Engineer: Which surface of the target does this binder cover? The target is a cupin type-2 domain-containing protein from Ilumatobacter, and the design is a helical minibinder of 72 residues.

Target sequence: MCFMCVDDVEWEQLDWGSTGWVVRPQNVADASKMCVLDVKLDIGKGHDFHTHPNQEEIILVRSGTVEQWIGRERKFLTAGDSAFIPMGQVHASFVPTDAREPVRLFVVLGPSFGPNGYEAVDCSTEEPWASLRPT

Starting binder: SEEKERKRRANRELAAGVLARLAERYPKAAEIARELAKEIKSSVIFIFELVKALGVPPQEVGQIIIEEKRKQ

The predicted pose of the binder on its target:
Amino acid sequence: MCFMCVDDVEWEQLDWGSTGWVVRPQNVADASKMCVLDVKLDIGKGHDFHTHPNQEEIILVRSGTVEQWIGRERKFLTAGDSAFIPMGQVHASFVPTDAREPVRLFVVLGPSFGPNGYEAVDCSTEEPWASLRPT
Amino acid sequence: SEEKERKRRANRELAAGVLARLAERYPKAAEIARELAKEIKSSVIFIFELVKALGVPPQEVGQIIIEEKRKQ
């Protein structure tokens, strides 16, 4: 299976939005190196600080404005902008509560591991990340 | 909060499990872990620095993390 049409992507609902599994071991057997995600982030939500200890990641913003954190630094990214996350680097993506639209991201991780080709470890309760964003 | 403490405990347990698994194959794991613990208080950063210092291949790191998380 080499074509991934938007209507055929399997979506998983999460507390902050949803993840569309564009490429993972279950749906593209020949894809041994990459996991590819379509990501929707709901207004006022986000994937809180986490890391991929053994995967690097590229995030491309397709629409909206994402509050993107890499380590302790923050930048607002819009359509066409990207962020590279080195292996093990703690990062997070949020949509401000006053945003006019949700955020859509296209994401590639490599190497691919496990049944989904994707592994994340939550850091949101550990310092300094637990305190970086004003509430 | 109880949820925040649960997540912190899970991360501490993950770090301990990863170290125990690495100590089986990497003789210097315990010594390196001891030195890293002097400066690193984040369980997650500790895992990353430990596997980097030992030169653990990414495939092995991924497998260990998946297995240790399943124990939780």
């Amino acid at each position: 299976m080499c074509f991934m049409c938007v209507d055929d992507v399997e979506w998983e609902q999460l507390d902050w939005g949803s993840t569309g599994w564009v490429v993972r071991p279950q749906n593209v057997a020949d894809a041994s190196k990459m996991c590819v995600l379509d990501v929707k982030l709901d207004i006022g939500k986000g994937h809180d600080f986490h890391t991929h200890p053994n995967q690097e990641e590229i995030i491309l913003v397709r629409s909206g404005t994402v509050e993107q954190w890499i380590g302790r630094e923050r930048k607002f990214l819009t359509a066409g902008d990207s962020a590279f996350i080195p292996m093990g680097q703690v990062h997070a993506s949020f949509v401000p509560t006053d945003a006019r639209e949700p955020v859509r991201l296209f994401v590639v991780l490599g190497p691919s591991f496990g049944p989904n080709g994707y592994e994340a470890v939550d850091c949101s309760t550990e310092e300094p990340w637990a305190s970086l964003r004003p509430t | 909060s109880e949820e925040k403490e649960r997540k912190r405990r899970a991360n501490r347990e993950l770090a301990a499990g990863v170290l125990a698994r690495l100590a089986e194959r990497y003789p210097k794991a315990a010594e390196i872990a001891r030195e890293l613990a002097k400066e690193i208080k984040s369980s997650v950063i500790f895992i990353f620095e430990l596997v980097k210092a030992l030169g653990v291949p990414p495939q092995e790191v991924g497998q260990i993390i998946i297995e240790e998380k399943r124990k939780q």

Analyst: It covers a patch made mostly of loops. Binder helix 1 lies along the target stretch from V121 to E126. Helix 3 meets that stretch too, along with target T51, M87, G88 and the helical W129, while helix 4 reaches target P53, N54, F113, E119 and A120. All structures and effects on binding here are computed predictions, not laboratory measurements.

Engineer: With the starting design as the baseline, what does L14V/S43H/F48S do?

Analyst: It is predicted to weaken binding. In the baseline, binder L14 rests on target V121, the S43 backbone hydrogen-bonds to target E126, and F48 covers target M87 and G88. Shrinking two hydrophobic side chains may cost packing, but the design has no reliable pose, and no single substitution can be blamed.

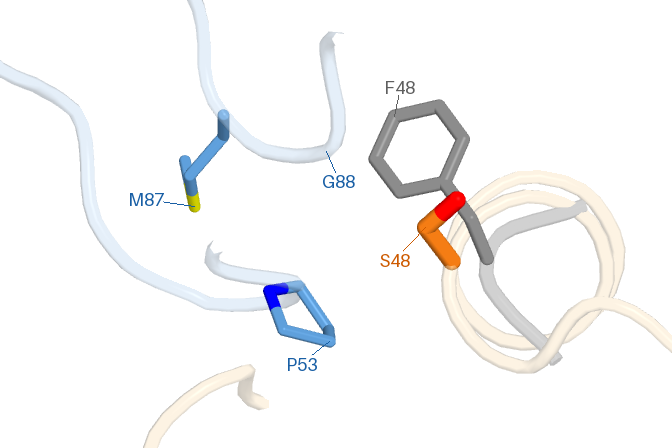
F48S, overlaid on the baseline pose near target P53, M87 and G88, with the old side chain gray, the new one orange and target residues blue. In every panel, a dashed line is a polar contact in that particular model; a bond that most other predictions lack is treated as absent in the text.

Engineer: What about F48N/V61A, in helices 3 and 4?

Analyst: Predicted binding is about the same, so the baseline stays. The binder gives up the ring against target M87 and G88 and shortens the valine against target N54. The new side chains cannot be placed with confidence, and the old contacts don't explain why this costs so little.

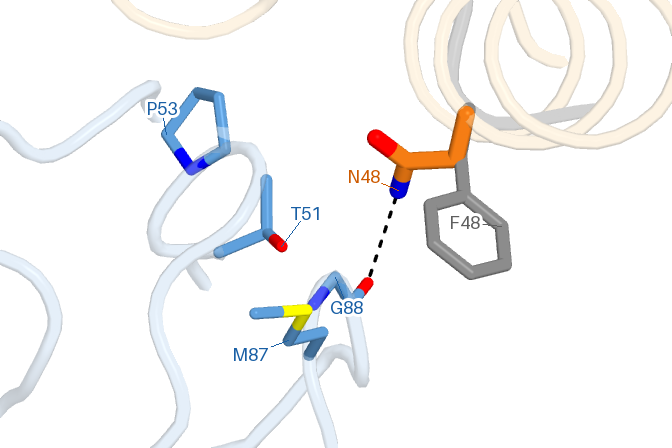
F48N beside target T51, P53, M87 and G88.

Engineer: And N11D, in helix 1?

Analyst: That substitution is predicted to weaken binding. Binder N11 hydrogen-bonds to target E126 and the backbone of target D122. The new pose is uncertain, but aspartate lacks the amide's hydrogen-bond donor and would put a negative charge beside two acidic residues.

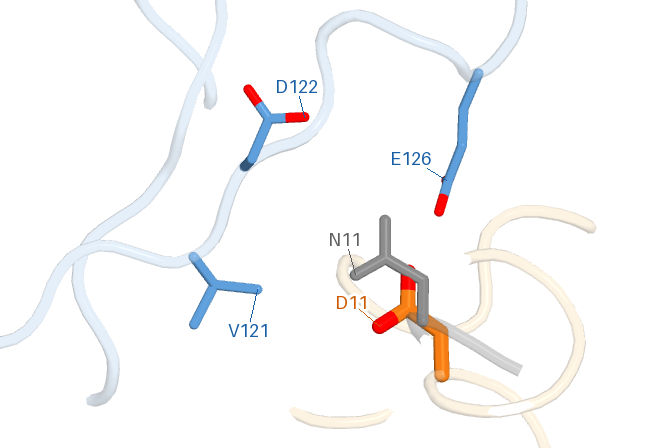
N11D with target V121, D122 and E126.

Engineer: How does V44N/I45Y/I65N fare?

Analyst: Weaker binding is predicted. Binder V44 sits among target T51, V121, C123 and E126, I45 meets target W129, and I65 meets target P53. Two amides and a bulky tyrosine probably suit these largely nonpolar contacts less well, though their effects can't be separated and no dependable pose emerges.

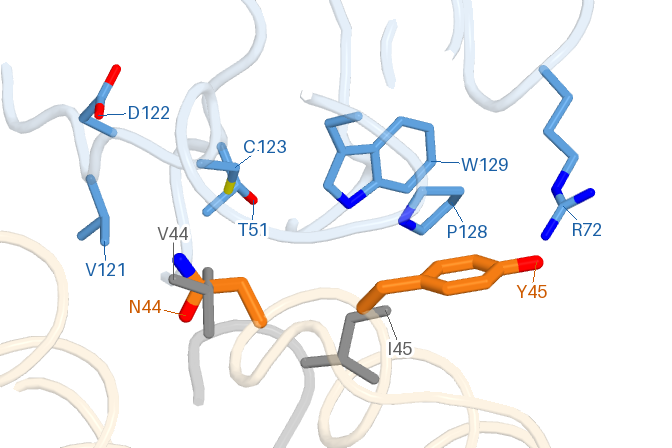
V44N/I45Y among target T51, R72, V121, D122, C123, P128 and W129.

Engineer: What comes of reversing a charge in helix 1 with R8E?

Analyst: Predicted binding is essentially unchanged, and R8 is kept. The arginine lies against target T125 and hydrogen-bonds to its backbone, whereas glutamate only grazes it. The backbone bond from binder S43 to target E126 also goes, suggesting that neither bond contributes much.

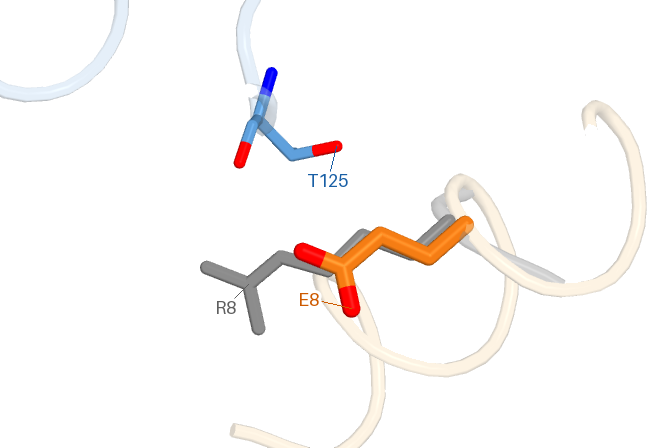
R8E next to target T125.

Engineer: What about I45D/I66L/K69Q?

Analyst: This design is predicted to weaken binding, and its placement is unresolved. Binder I45 contacts target W129, I66 contacts target F113 and E119, and K69 forms a salt bridge with target E119 and a hydrogen bond to the backbone of target A120. Putting a carboxylate against tryptophan or removing the lysine's charge could each be costly.

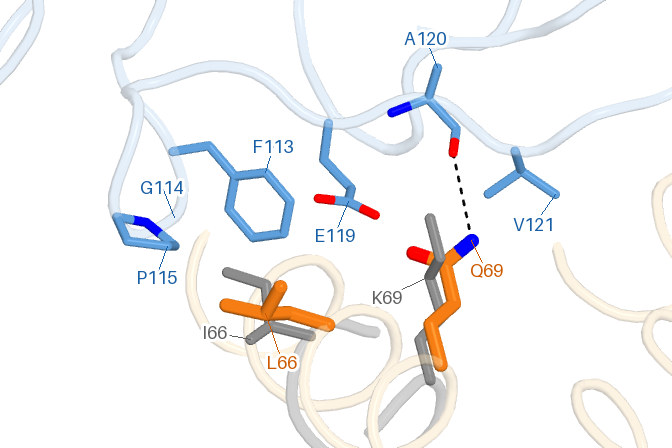
I66L/K69Q with target F113, G114, P115, E119, A120 and V121.

Engineer: And P58Q/I66L, both in helix 4?

Analyst: The pair is predicted to strengthen binding and becomes the baseline. Binder P58 makes a backbone hydrogen bond to target N54; Q58 instead bonds to the backbone of target P53 and lies against target N54 and M87. L66 keeps the contacts with target F113 and E119 and adds P115.

Elsewhere, binder K7 gains contact with target D122 and a hydrogen bond to S124, while binder F48 leaves target G88 and takes over target T51 from binder V44. Broader coverage of the loops may explain the gain, but neither substitution can take the credit alone.

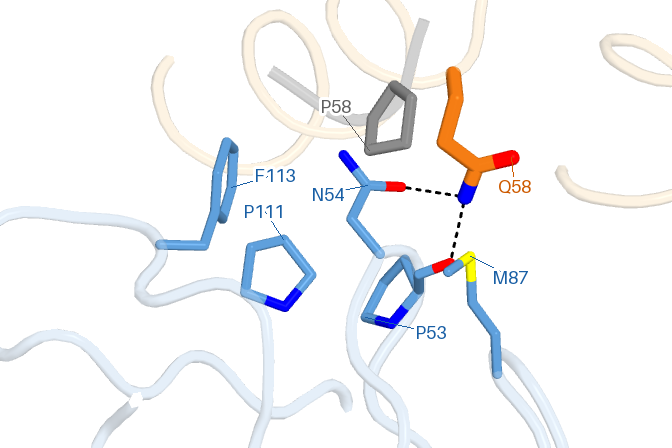
P58Q near target P53, N54, M87, P111 and F113.

Engineer: What does G62I do in the same helix?

Analyst: It is predicted to weaken binding sharply. Binder G62 just brushes target N54 and F113. With no trustworthy pose the reason is an inference, but having no side chain may let the helix approach closely where a branched one would hold it off.

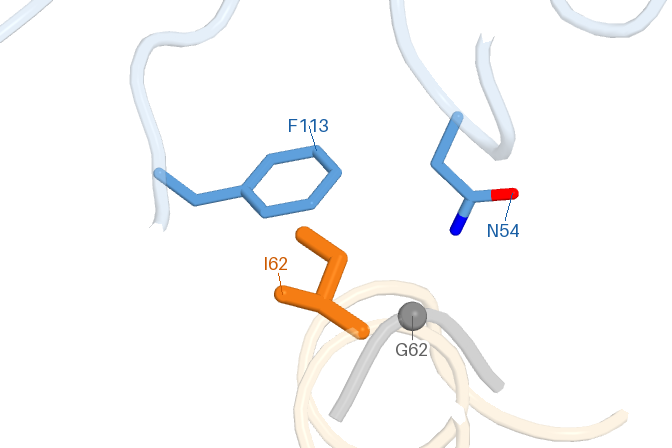
G62I beside target N54 and F113.

Engineer: How about V44I/Q58W/K69G?

Analyst: Predicted binding weakens greatly, with no settled pose. Binder V44 fits against target C123 and E126, where isoleucine may be crowded. Tryptophan replaces the amide that bonds to target P53, and glycine removes the lysine's links to target E119 and A120 while possibly loosening helix 4. Any of these could contribute.

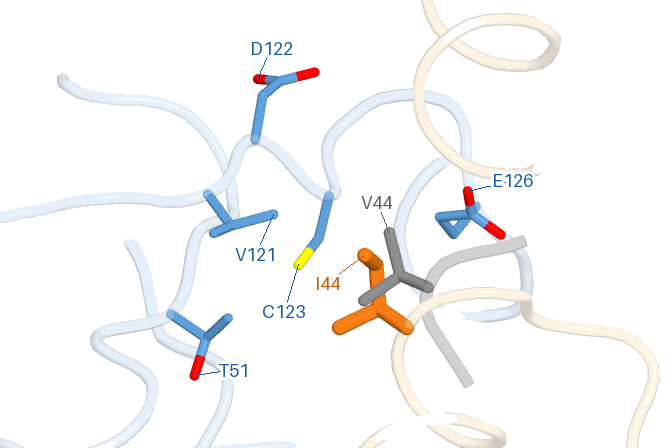
V44I among target T51, V121, D122, C123 and E126.

Engineer: And V61L, in helix 4?

Analyst: This is predicted to strengthen binding, and it is carried forward. In the current baseline, binder V61 has no consistent target contact, while the longer leucine just reaches target P53. Binder Q59 gains a hydrogen bond to target N54, and I65 gains contact with target V121, although F48 loses target P53 and R70 loses target P115. The benefit may come from the helix settling differently, since leucine's own contact is so light.

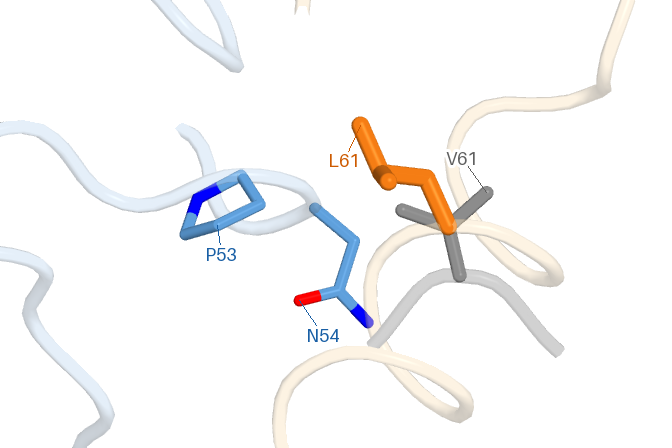
V61L with target P53 and N54.

Engineer: What happens with R8K?

Analyst: Binding is predicted to weaken. Both side chains are positive and rest on target T125, so the local contact doesn't explain it. Farther away, binder F48 regains target P53 and Q59 loses its hydrogen bond to target N54, a loss that may matter.

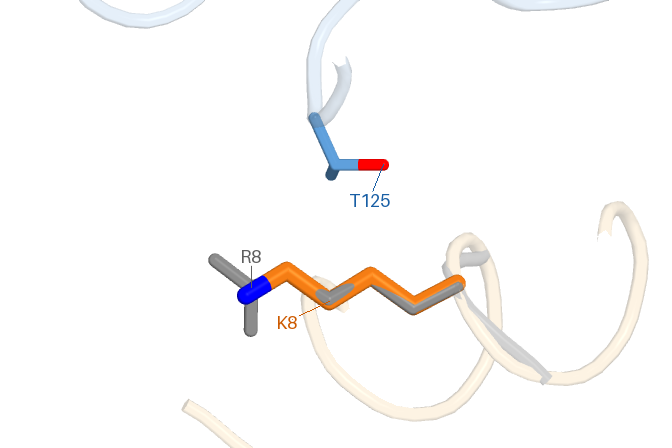
R8K beside target T125.

Engineer: What about N11H/K69F, in helices 1 and 4?

Analyst: Together they are predicted to weaken binding substantially. Binder N11 hydrogen-bonds to target D122 and E126, and K69 to the backbone of target A120. Phenylalanine's side chain cannot make such a bond, and histidine may not match the amide's geometry, though the complex is too uncertain to show either effect.

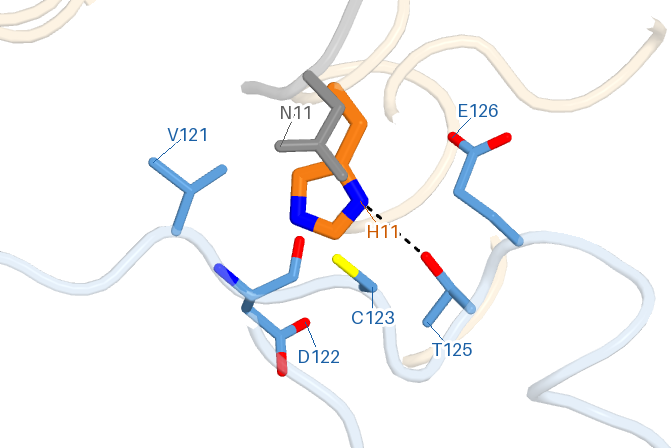
N11H near target V121, D122, C123, T125 and E126.

Engineer: How does K7Q, in helix 1, compare?

Analyst: Much weaker binding is predicted. Binder K7 lies against target D122 and T125, forming a salt bridge with D122 and a hydrogen bond to target S124. Glutamine keeps the packing but loses both polar links, which suggests that the charged tip is what counts.

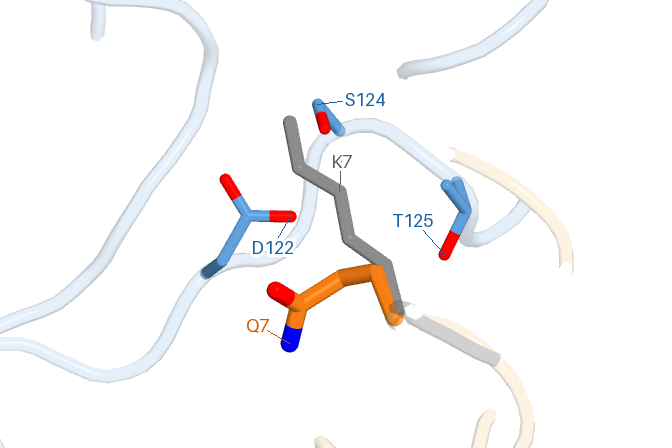
K7Q with target D122, S124 and T125.

Engineer: And A37G/S43P, in helices 2 and 3?

Analyst: That design is predicted to strengthen binding and is the new baseline. Binder position 37 has no lasting target contact either way. P43 only skims target E126, without the backbone bond that serine makes, and binder S42 loses its packing against that glutamate. The contacts don't account for the gain. Proline may steady the start of helix 3, but its effect isn't isolated.

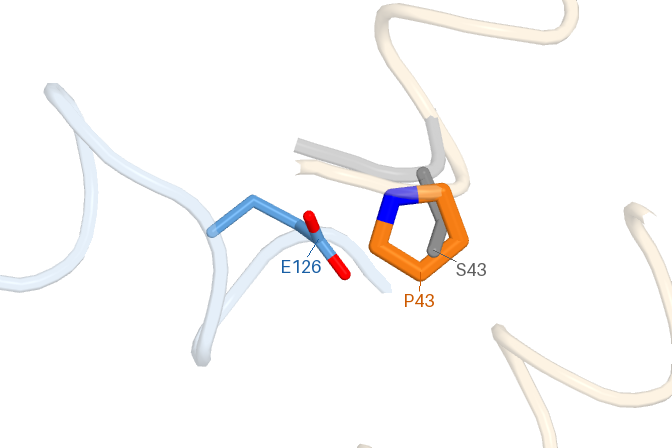
S43P next to target E126.

Engineer: What does R8P/I65K do?

Analyst: It is predicted to weaken binding severely, leaving no credible pose. Binder R8 touches target T125 from within helix 1, where proline could break the helical hydrogen bonding. I65 covers target P53 and V121, a nonpolar surface that probably suits a charged lysine poorly.

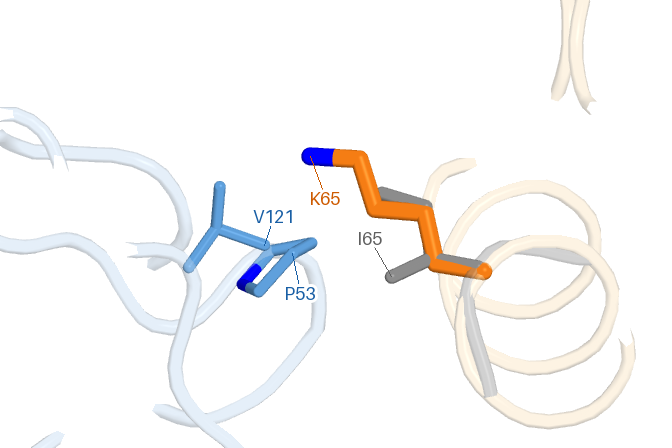
I65K, overlaid on the baseline pose, with target P53 and V121.

Engineer: What about L61E?

Analyst: A large loss of binding is predicted. In this baseline, binder L61 sits against target P53. Glutamate's placement is unknown, but a carboxylate there would probably shed water without finding a partner on the proline ring.

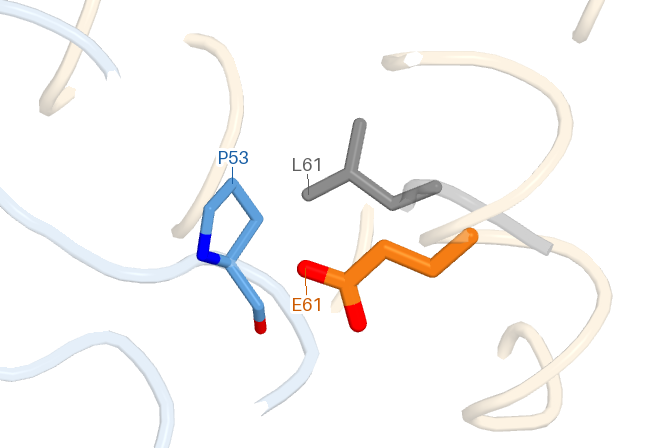
L61E beside target P53.

Engineer: And K7M?

Analyst: This substitution is predicted to weaken binding greatly, and the pose is unreliable. Methionine has much of lysine's length but cannot supply its salt bridge to target D122 or donate a hydrogen bond to target S124. Like K7Q, it points to a need for the positive charge.

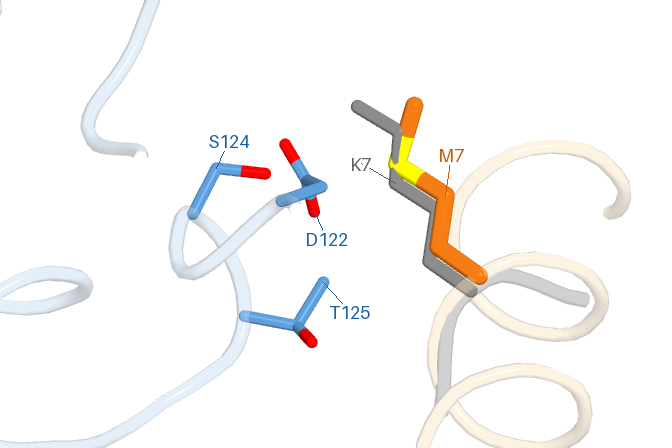
K7M near target D122, S124 and T125.

Engineer: How does S42D/L61E fare?

Analyst: Predicted binding is far weaker, with no clear bound arrangement. Binder S42, in the loop before helix 3, hydrogen-bonds to target E126, which aspartate might repel. However, L61E alone already gives a large predicted loss, so this says little about S42D.

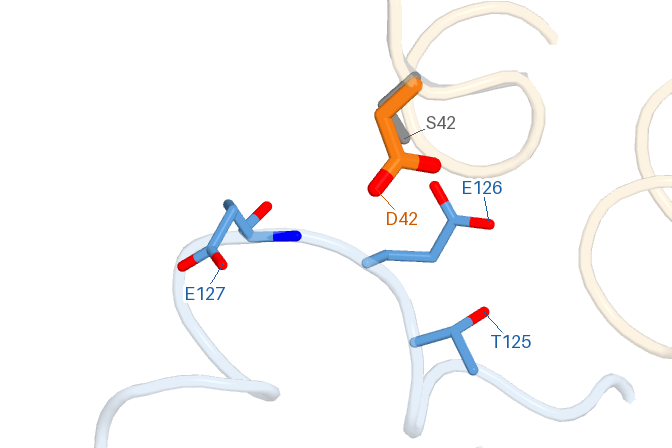
S42D, overlaid on the baseline pose, with target T125, E126 and E127.

Engineer: What about R21Q/Q58P/Q59Y?

Analyst: The combination is predicted to strengthen binding and becomes the baseline. Binder position 21, in helix 1, makes no stable target contact before or after. The restored P58 gives up the hydrogen bond to target P53 but still lies against target N54 and M87. Y59 trades glutamine's bond and contact with target N54 for packing against target F113, and binder F48 regains target P53. Pairing two aromatic rings is a plausible source of the gain, though the three substitutions aren't separated.

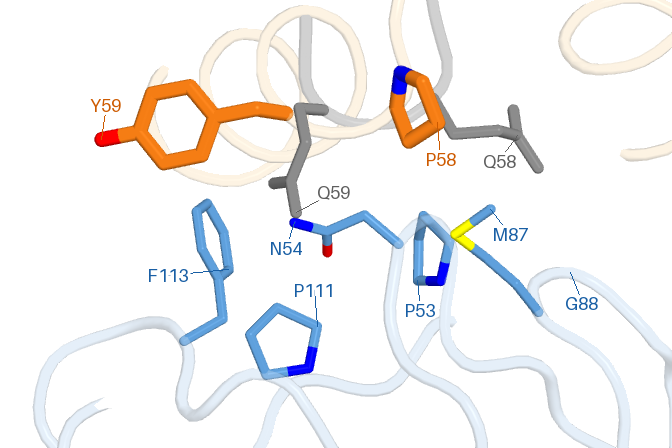
Q58P/Q59Y among target P53, N54, M87, G88, P111 and F113.

Engineer: Which design is best overall?

Analyst: That last one, which carries R21Q/A37G/S43P/Q59Y/V61L/I66L relative to the start. It is predicted to bind far more strongly than the starting design, and its interface is modelled with confidence.

Final binder: SEEKERKRRANRELAAGVLAQLAERYPKAAEIARELGKEIKSPVIFIFELVKALGVPPYELGQIILEEKRKQ

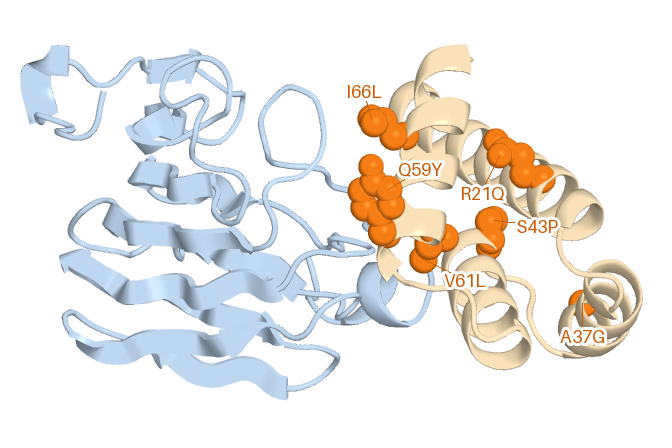
The whole final complex, with the target pale blue, the binder pale orange and side chains that differ from the start as orange spheres.

Engineer: So what does this target want from a binder?

Analyst: Along the target's acidic stretch, the predictions favor a positive charge and hydrogen-bond donors. The clearest cases are binder K7, facing target D122 and S124, and binder N11, facing target D122 and E126. Binder S42 and K69 also make hydrogen bonds, though neither is changed alone.

Across the neighboring loops, they favor nonpolar and aromatic side chains. Binder L61 against target P53 has the most direct support. The favored design also places I65 on target P53 and V121, Y59 and L66 on target F113, V44 on target E126, and I45 on target W129, but the evidence for these comes from combined substitutions.

The predictions argue against neutral replacements for binder K7, acids at binder positions 11 and 61, and bulk at G62. Proline appears to depend on location: it is accommodated at binder positions 43 and 58, near the starts of helices, but is suspect at position 8, inside one.